# Designing a minibinder against an XRE family transcriptional regulator

Target, an XRE family transcriptional regulator: MTPARFTECLLRIRWTPINLASALQCDLSWVEAMEVGNAEVPVGLAAWLETLAQCHEAAGIPTTYRERGHSEERPDGKDHSLSGTALRHRRR

Starting binder: SMEEELIERLGRLSRRDLRDFARVMGFEGIVDQVYRILRNPRLRRIFARNLLRAFRGEVEEVVRAARRARPTVRAIVELMRRIVEAQ

Structure prediction before any mutation:
Amino acid sequence: MTPARFTECLLRIRWTPINLASALQCDLSWVEAMEVGNAEVPVGLAAWLETLAQCHEAAGIPTTYRERGHSEERPDGKDHSLSGTALRHRRR
Amino acid sequence: SMEEELIERLGRLSRRDLRDFARVMGFEGIVDQVYRILRNPRLRRIFARNLLRAFRGEVEEVVRAARRARPTVRAIVELMRRIVEAQ
């Protein structure tokens, strides 16, 4: 797995290097080394990351739940949040 | 096919053999996550294909690591090697 593909997999699943280091219970420096090509990505880790990325892509881009639970005090009846990205979504 | 045989063998790995396979393939920190993937037939197939793709770039390193592996793990690595060589 190339450093570029490693980084692309993390972007596809919306993980930061810190998130990966936490999930693997490893040093952040090791994750950063894999990003720049100073450490090789183990074969099984690469396969796992690719599997996660493929599943995430197949599921599609998350939608917003912003309007959920909002039933009061809307400033303007025509206003819609056009933010449709998952980046602000608090999915657990 | 040899790929279908690999998928079946991955699905039959015991926890003990899976841990040894994890050491050989470099996923010892995520054995439980991979175990869950291998219990699902569709995810198992996807993982097996990604494993072969990644293995193609590291055949010598993995075969070397497998020399002292458990018999089931050695057999799987040999099958993977044959699959990649046939392509």

All structures and binding outcomes here are computed predictions, not laboratory measurements.

## The binder's loop and the surface around target Val43

The first design makes two mutations in the binder, Met25→Leu and Gly29→Gln. Met25, in helix 2, rests against target Val43 and forms backbone hydrogen bonds with target Val43 and Gly44, while Gly29, in the following loop, has no lasting contact. The pair brings a predicted gain and is carried forward. Leu25 preserves the methionine's contacts, and Gln29 reaches target Leu24. That added contact may explain the gain, though neither mutation is tested alone.

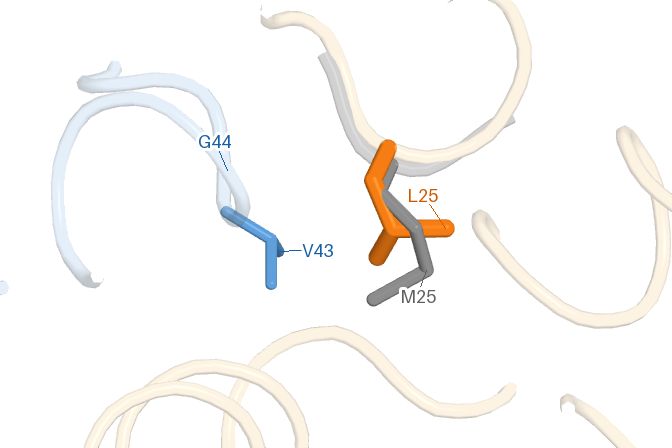
Met25→Leu beside target Val43 and Gly44, with the old side chain in gray, the new one in orange and target residues in blue. Dashes in these pictures mark polar contacts in a single prediction; the text follows the consensus of the predictions, so the two can differ.

Ala54→Val enlarges a helix 4 residue that lies against target Val43. This design is predicted to bind worse than the best design so far, so alanine stays. Valine touches target Ala46 as well as Val43, and binder Phe47 reaches target Thr51, but binder Asn50 loses target Ala47. The branched side chain probably nudges the helix out of its close fit.

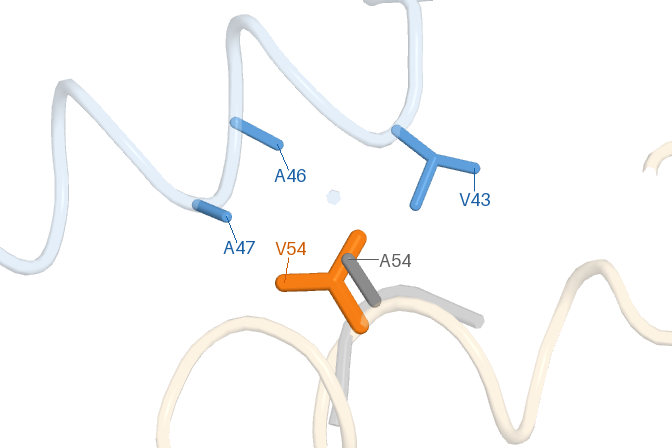
Ala54→Val with target Val43, Ala46 and Ala47.

Thr72→Val replaces a hydroxyl with a methyl group in helix 6, where the threonine makes no persistent contact with the target. Predicted binding is essentially unchanged, and the mutation is not kept. Valine likewise sits away from the interface.

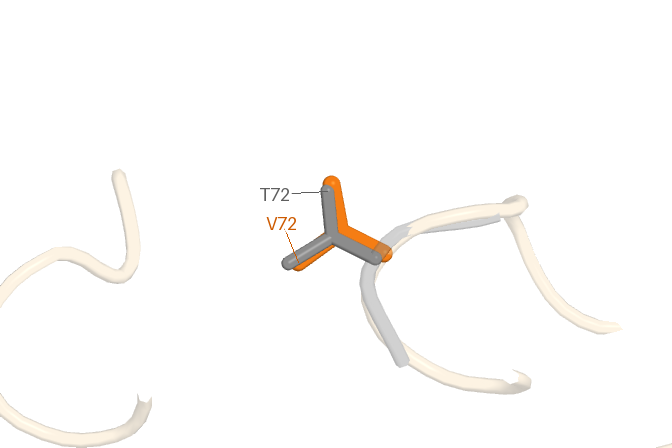
Thr72→Val, with no target residue near enough to draw.

## Along the target helix that carries Trp48

The next design combines Val34→Ala and Ile37→Val in helix 3 with Ile46→Trp in helix 4. Val34 grazes target Trp48, Ile37 grazes target Trp48 and Thr51, and Ile46 sits against that same threonine. The result is a large predicted loss. Ala34 no longer reaches the target, and Val37 only brushes target Thr51. Trp46 lies instead on target Gln54, Cys55 and Ala58. Binder Leu43 and Leu51 gain contacts, but binder Ile30 loses target Leu45. Trimming one helix while adding bulk to its neighbour may unsettle the fit.

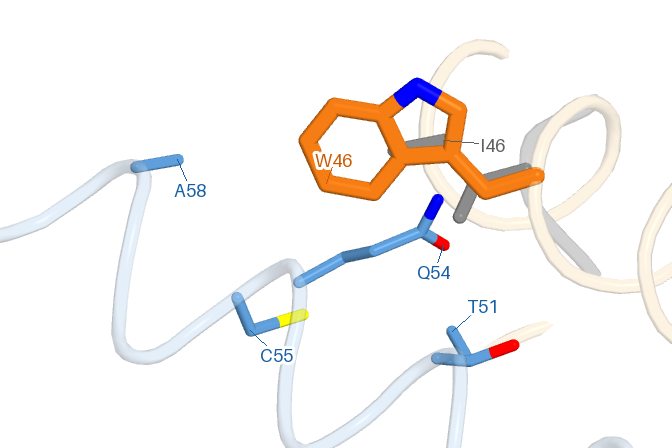
Ile46→Trp with target Thr51, Gln54, Cys55 and Ala58.

Phe47→Val removes an aromatic ring in helix 4 that rests on target Ala47 and Trp48. Binding is predicted to be far worse. The binder can no longer be placed reliably on the target, so there are no new contacts to inspect. Valine is still hydrophobic, which suggests that the ring's size and flat face matter here.

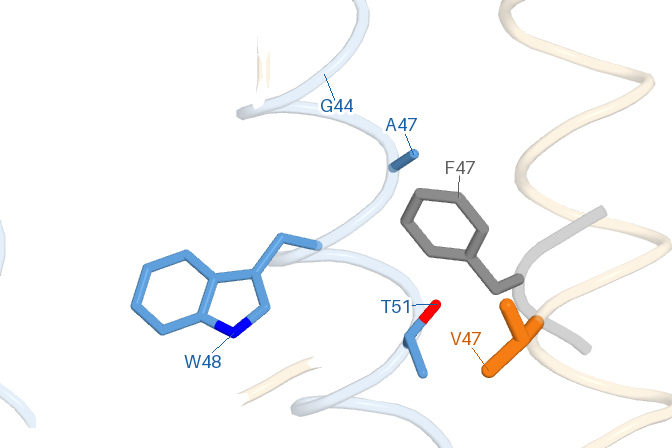
Phe47→Val with target Gly44, Ala47, Trp48 and Thr51.

Ile30→Trp, Asn50→Trp and Phe55→Met come together. Ile30, in the loop, touches target Leu45 and Trp48. In helix 4, Asn50 lies against target Ala47 and Glu50 and hydrogen-bonds to target Thr51 and Gln54, while Phe55 skims target Val43. A large predicted loss follows, with no dependable model of the complex. The tryptophans may crowd the interface, and losing the asparagine's amide probably costs its hydrogen bonds, but these effects cannot be separated.

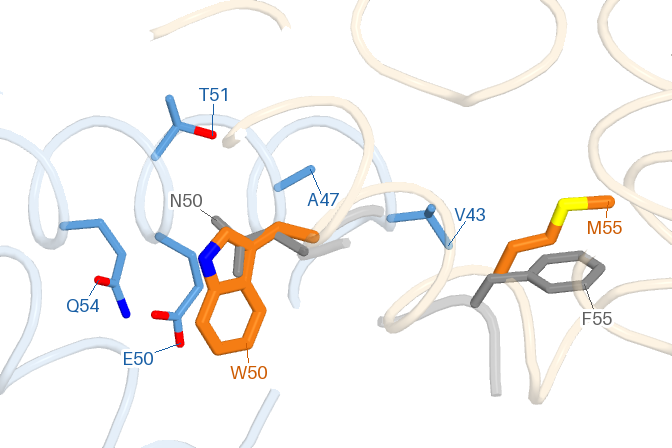
Asn50→Trp and Phe55→Met with target Val43, Ala47, Glu50, Thr51 and Gln54.

Phe27→Asp changes a loop residue whose ring covers target Gly44. The design is predicted to bind far worse, and its position on the target becomes uncertain. Glycine has no side chain, so a ring can lie close over its backbone. A short, charged aspartate probably cannot provide that cover, and it is costly to strip of water.

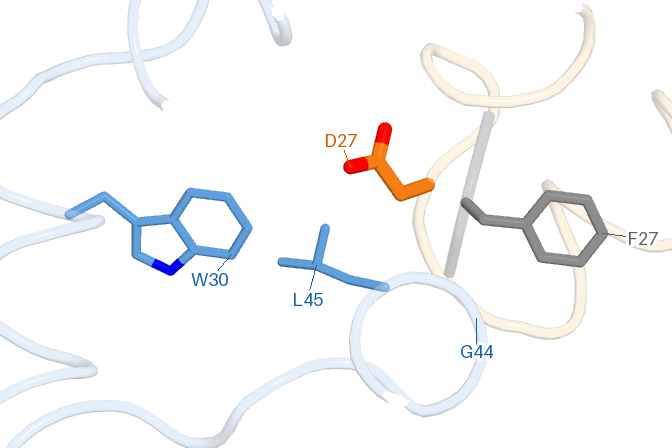
Phe27→Asp with target Trp30, Gly44 and Leu45.

In helix 4, Phe47→Thr is paired with Arg53→Tyr. Phe47 contacts target Ala47 and Trp48, whereas Arg53 has no regular partner on the target. Predicted binding falls sharply, and no trustworthy arrangement emerges. Threonine is shaped much like valine, so the missing ring is the likelier cause, although Tyr53 may contribute.

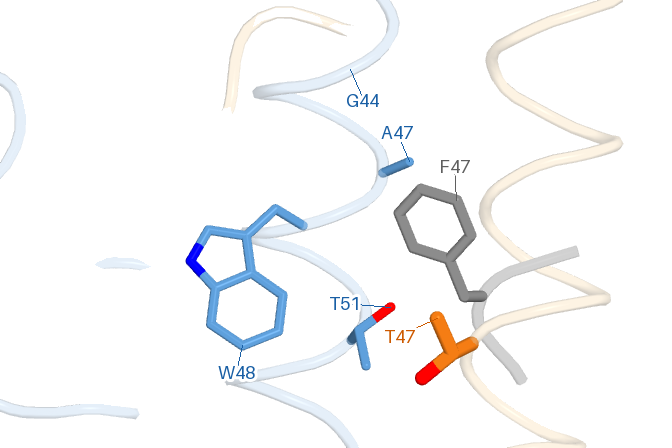
Phe47→Thr with target Gly44, Ala47, Trp48 and Thr51.

Ile30→Val takes one carbon from the loop side chain that touches target Leu45 and Trp48. This is predicted to bind better and becomes the best design so far. Val30 gives up target Leu45 but keeps target Trp48, and binder Val34 now settles against that tryptophan too. The smaller residue may let helix 3 sit more snugly on the ring.

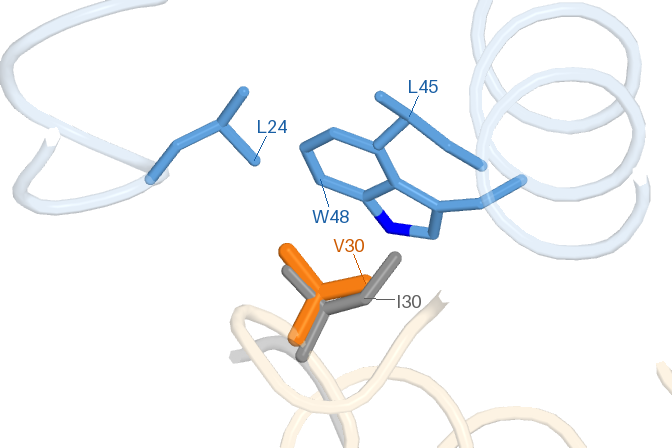
Ile30→Val with target Leu24, Leu45 and Trp48.

With Val30 in place, a design tries Phe27→Asp, Gln29→Ile and Asn50→Met. Phe27 covers target Gly44, Gln29 touches target Leu24, and Asn50 hydrogen-bonds to target Thr51 and Gln54 while resting on target Ala47 and Glu50. The predicted loss is large, and the complex cannot be modelled with confidence. Asp27 was damaging alone and could account for this, so little can be concluded about the other two mutations.

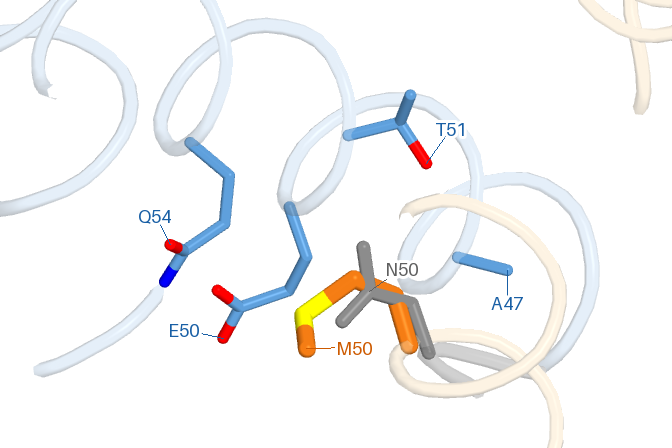
Asn50→Met with target Ala47, Glu50, Thr51 and Gln54.

Leu43→Ala, Phe47→Lys and Leu51→Ile run along one face of helix 4. Leu43 brushes target Cys55, Phe47 meets target Ala47 and Trp48, and Leu51 shares that alanine. This combination is predicted to bind much worse, leaving no reliable contacts to read. Putting a charge where the ring meets a nonpolar surface is a plausible cause, consistent with the other replacements of Phe47.

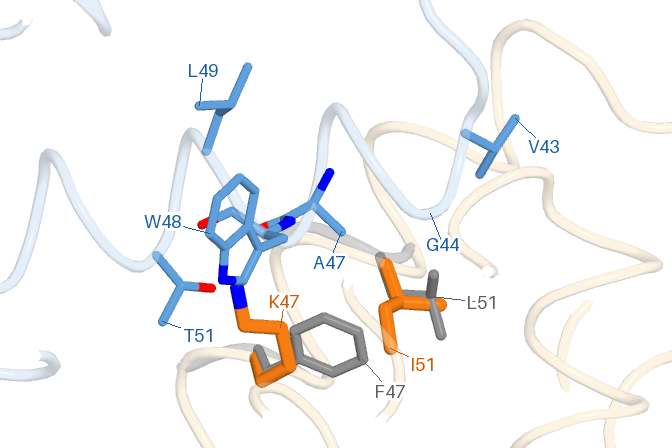
Phe47→Lys and Leu51→Ile, overlaid on the earlier design's pose, with target residues including Ala47, Trp48 and Thr51.

## The rim, near target Pro42, Leu24 and Glu40

Another design carries Gly26→Leu, Ile37→Ala and Glu61→Asn. Gly26, in the loop, lightly touches target Pro42, Gly44 and Leu45. Ile37 skims target Trp48 and Thr51, and Glu61, in helix 5, lies near the similarly charged target Glu40. Together they give a large predicted loss, with no clear placement of the binder. Any relief of charge repulsion may be outweighed by crowding at position 26 or lost packing at position 37.

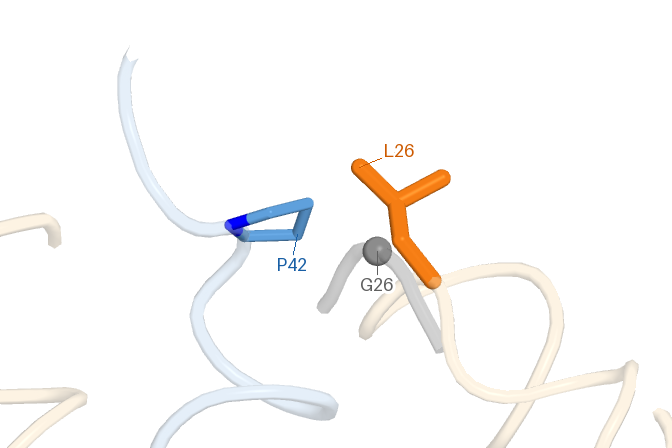
Gly26→Leu beside target Pro42.

Arg49→Glu reverses the charge of a helix 4 residue that has no stable target contact in the best design so far. Predicted binding stays about level, and arginine is retained. Glutamate finds no partner either, which probably explains why its charge matters so little.

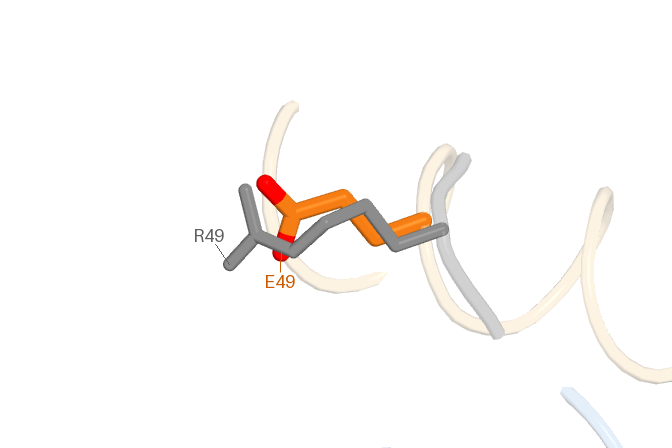
Arg49→Glu, with no target residue within drawing distance.

Gln29→Asp puts a shorter, acidic side chain where glutamine touches target Leu24. The prediction is for far worse binding, and the bound arrangement becomes uncertain. A carboxylate probably tolerates partial burial beside a leucine much less well than a longer, neutral side chain does.

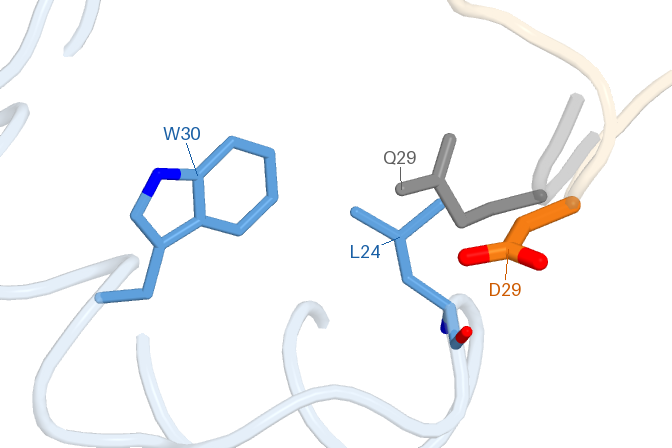
Gln29→Asp with target Leu24 and Trp30.

Next come Arg36→Gln, Leu51→Phe and Glu58→Gln. Arg36, in helix 3, just reaches target Arg66, and Leu51 rests on target Ala47. Glu58, in the loop after helix 4, touches target Val43 and sits near the negative charge of target Glu40. The design shows a large predicted loss. Gln36 has no lasting contact, Phe51 spreads across target Val43, Gly44 and Ala47, and Gln58 hydrogen-bonds to target Glu40 and the backbone of target Val41. Meanwhile, binder Leu25 loses both its packing and its backbone hydrogen bond with target Val43. The new ring may displace Leu25, outweighing the favorable-looking bonds at position 58.

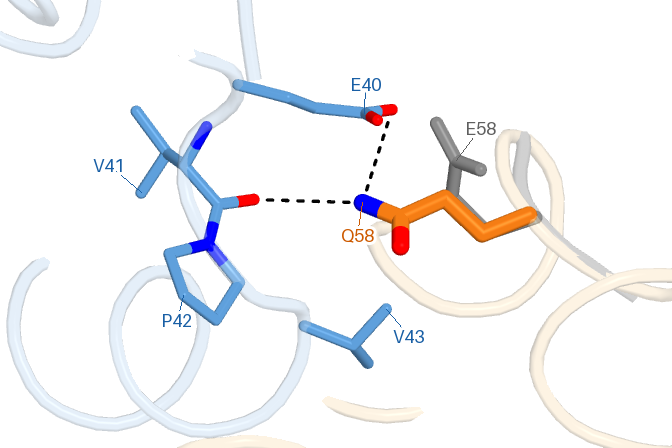
Glu58→Gln with target Glu40, Val41, Pro42 and Val43.

Gln29→Tyr places an aromatic ring at the loop position that touches target Leu24. Predicted binding worsens, so glutamine stays. Tyrosine contacts target Leu24, Cys26 and Trp30, and binder Gly26 gains a backbone hydrogen bond with target Leu45. These contacts do not explain the loss, a reminder that a broader interface need not be a better one.

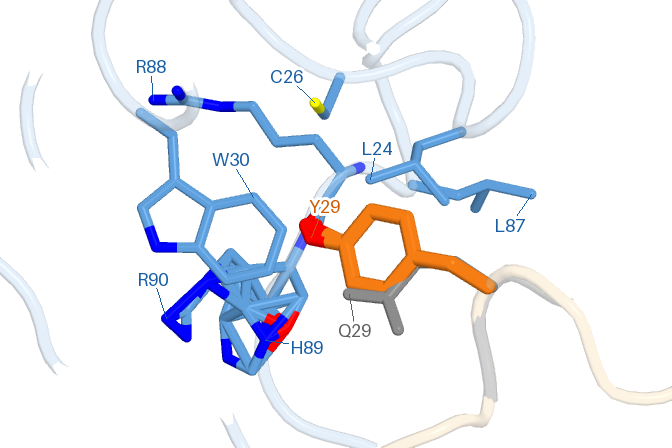
Gln29→Tyr, with the old binder overlaid on the new pose, among target residues including Leu24, Cys26 and Trp30.

Glu3→Arg, Gln33→Arg and Glu58→Arg each add positive charge. Glu3, in helix 1, has no regular target contact, and Gln33, in helix 3, grazes target Trp48. Glu58 lies on target Val43, close to target Glu40. The outcome is a predicted gain, and all three mutations join the best design so far.

Arg58 keeps the valine contact, forms a salt bridge with target Glu40 and hydrogen-bonds to the backbone of target Val41. Arg33 lies against target Trp48, while Arg3 has no partner. Binder Ile37 and Phe47 also settle onto target Thr51, and binder Leu43 onto target Cys55. Turning repulsion into attraction at position 58 is a likely contributor, but arginine also stacks well on aromatic rings, and no design isolates either effect.

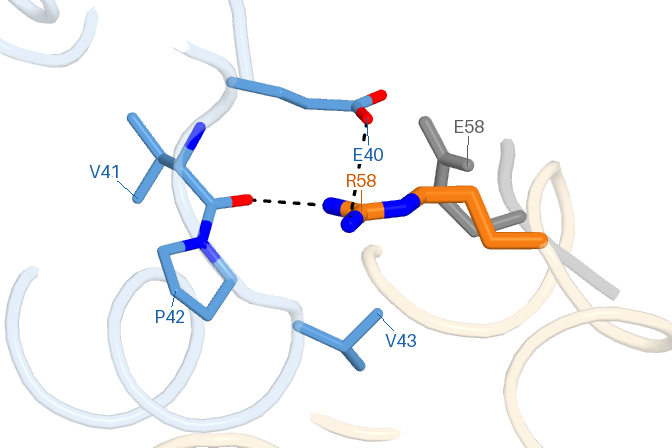
Glu58→Arg with target Glu40, Val41, Pro42 and Val43.

## The two ends of the patch, at target Cys55 and Pro42

Phe27→Tyr, Leu43→Phe and Ile46→Val alter residues that rest on target Gly44, Cys55 and Thr51, respectively. This design is predicted to bind far worse. Each new residue keeps the old partner, and Val46 adds target Gln54 and Cys55, so the contacts offer no clear explanation. A poorly accommodated hydroxyl on Tyr27 is one possibility, and extra bulk at position 43 is another.

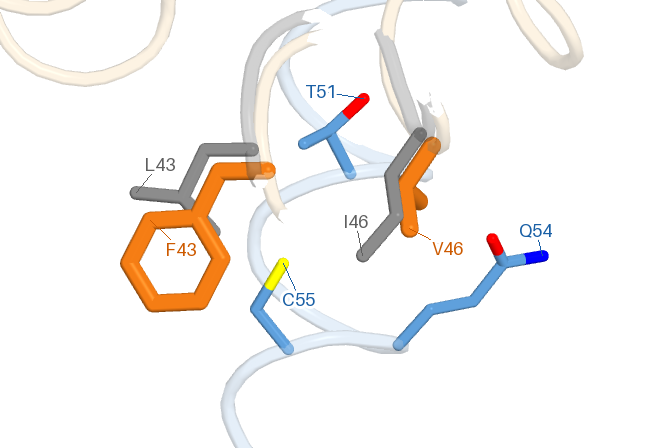
Ile46→Val and Leu43→Phe with target Thr51, Gln54 and Cys55.

Gly26→Ala adds a methyl group where the loop skims target Pro42, Gly44 and Leu45. A large predicted loss results. Alanine presses on target Pro42, and binder Phe47 loses target Thr51. The loop may need glycine's close approach or its unusual backbone freedom, either of which would also fit the loss in the design containing Leu26.

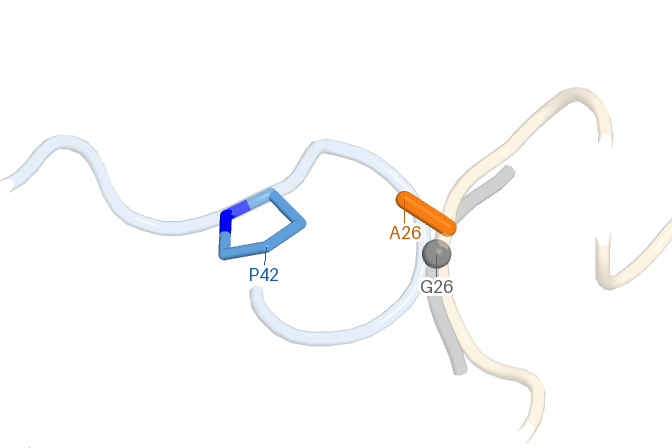
Gly26→Ala beside target Pro42.

## The interface as a whole

The best design overall carries Glu3→Arg, Met25→Leu, Gly29→Gln, Ile30→Val, Gln33→Arg and Glu58→Arg. It is predicted to bind far better than the starting binder, and its interface is modelled with confidence.

Final binder: SMREELIERLGRLSRRDLRDFARVLGFEQVVDRVYRILRNPRLRRIFARNLLRAFRGRVEEVVRAARRARPTVRAIVELMRRIVEAQ

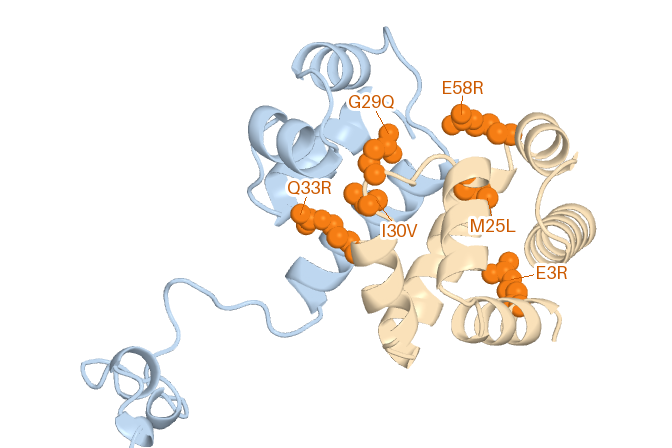
The final complex, with the target in pale blue, the binder in pale orange and side chains that differ from the start as orange spheres.

The predictions favor a closely fitted, mostly nonpolar surface along the target helix from Val43 to Cys55. The clearest preferences in the binder are for Phe47 against target Ala47, Trp48 and Thr51, Phe27 over target Gly44, and Gly26 beside target Pro42. Smaller side chains also suit position 30, where valine joins binder Arg33 and Val34 around target Trp48, and position 54, where alanine joins binder Leu25 at target Val43. Binder Ile37, Leu43, Ile46 and Leu51 complete the surface, though none is tested alone.

Around this core, the favored design uses a neutral Gln29 at target Leu24, Asn50 to hydrogen-bond with target Thr51 and Gln54, and a positive Arg58 opposite target Glu40. Support for the latter two comes only from combined mutations. Binder Arg49 also hydrogen-bonds to target Gln54 in the final model, although reversing its charge earlier made little difference.

The predictions argue against removing either central phenylalanine ring, placing aspartate at binder position 27 or 29, or giving position 26 a side chain. They also discourage adding bulk merely to reach more of the target: binder Val54 and Tyr29 both extend their contacts, yet both are predicted to weaken binding.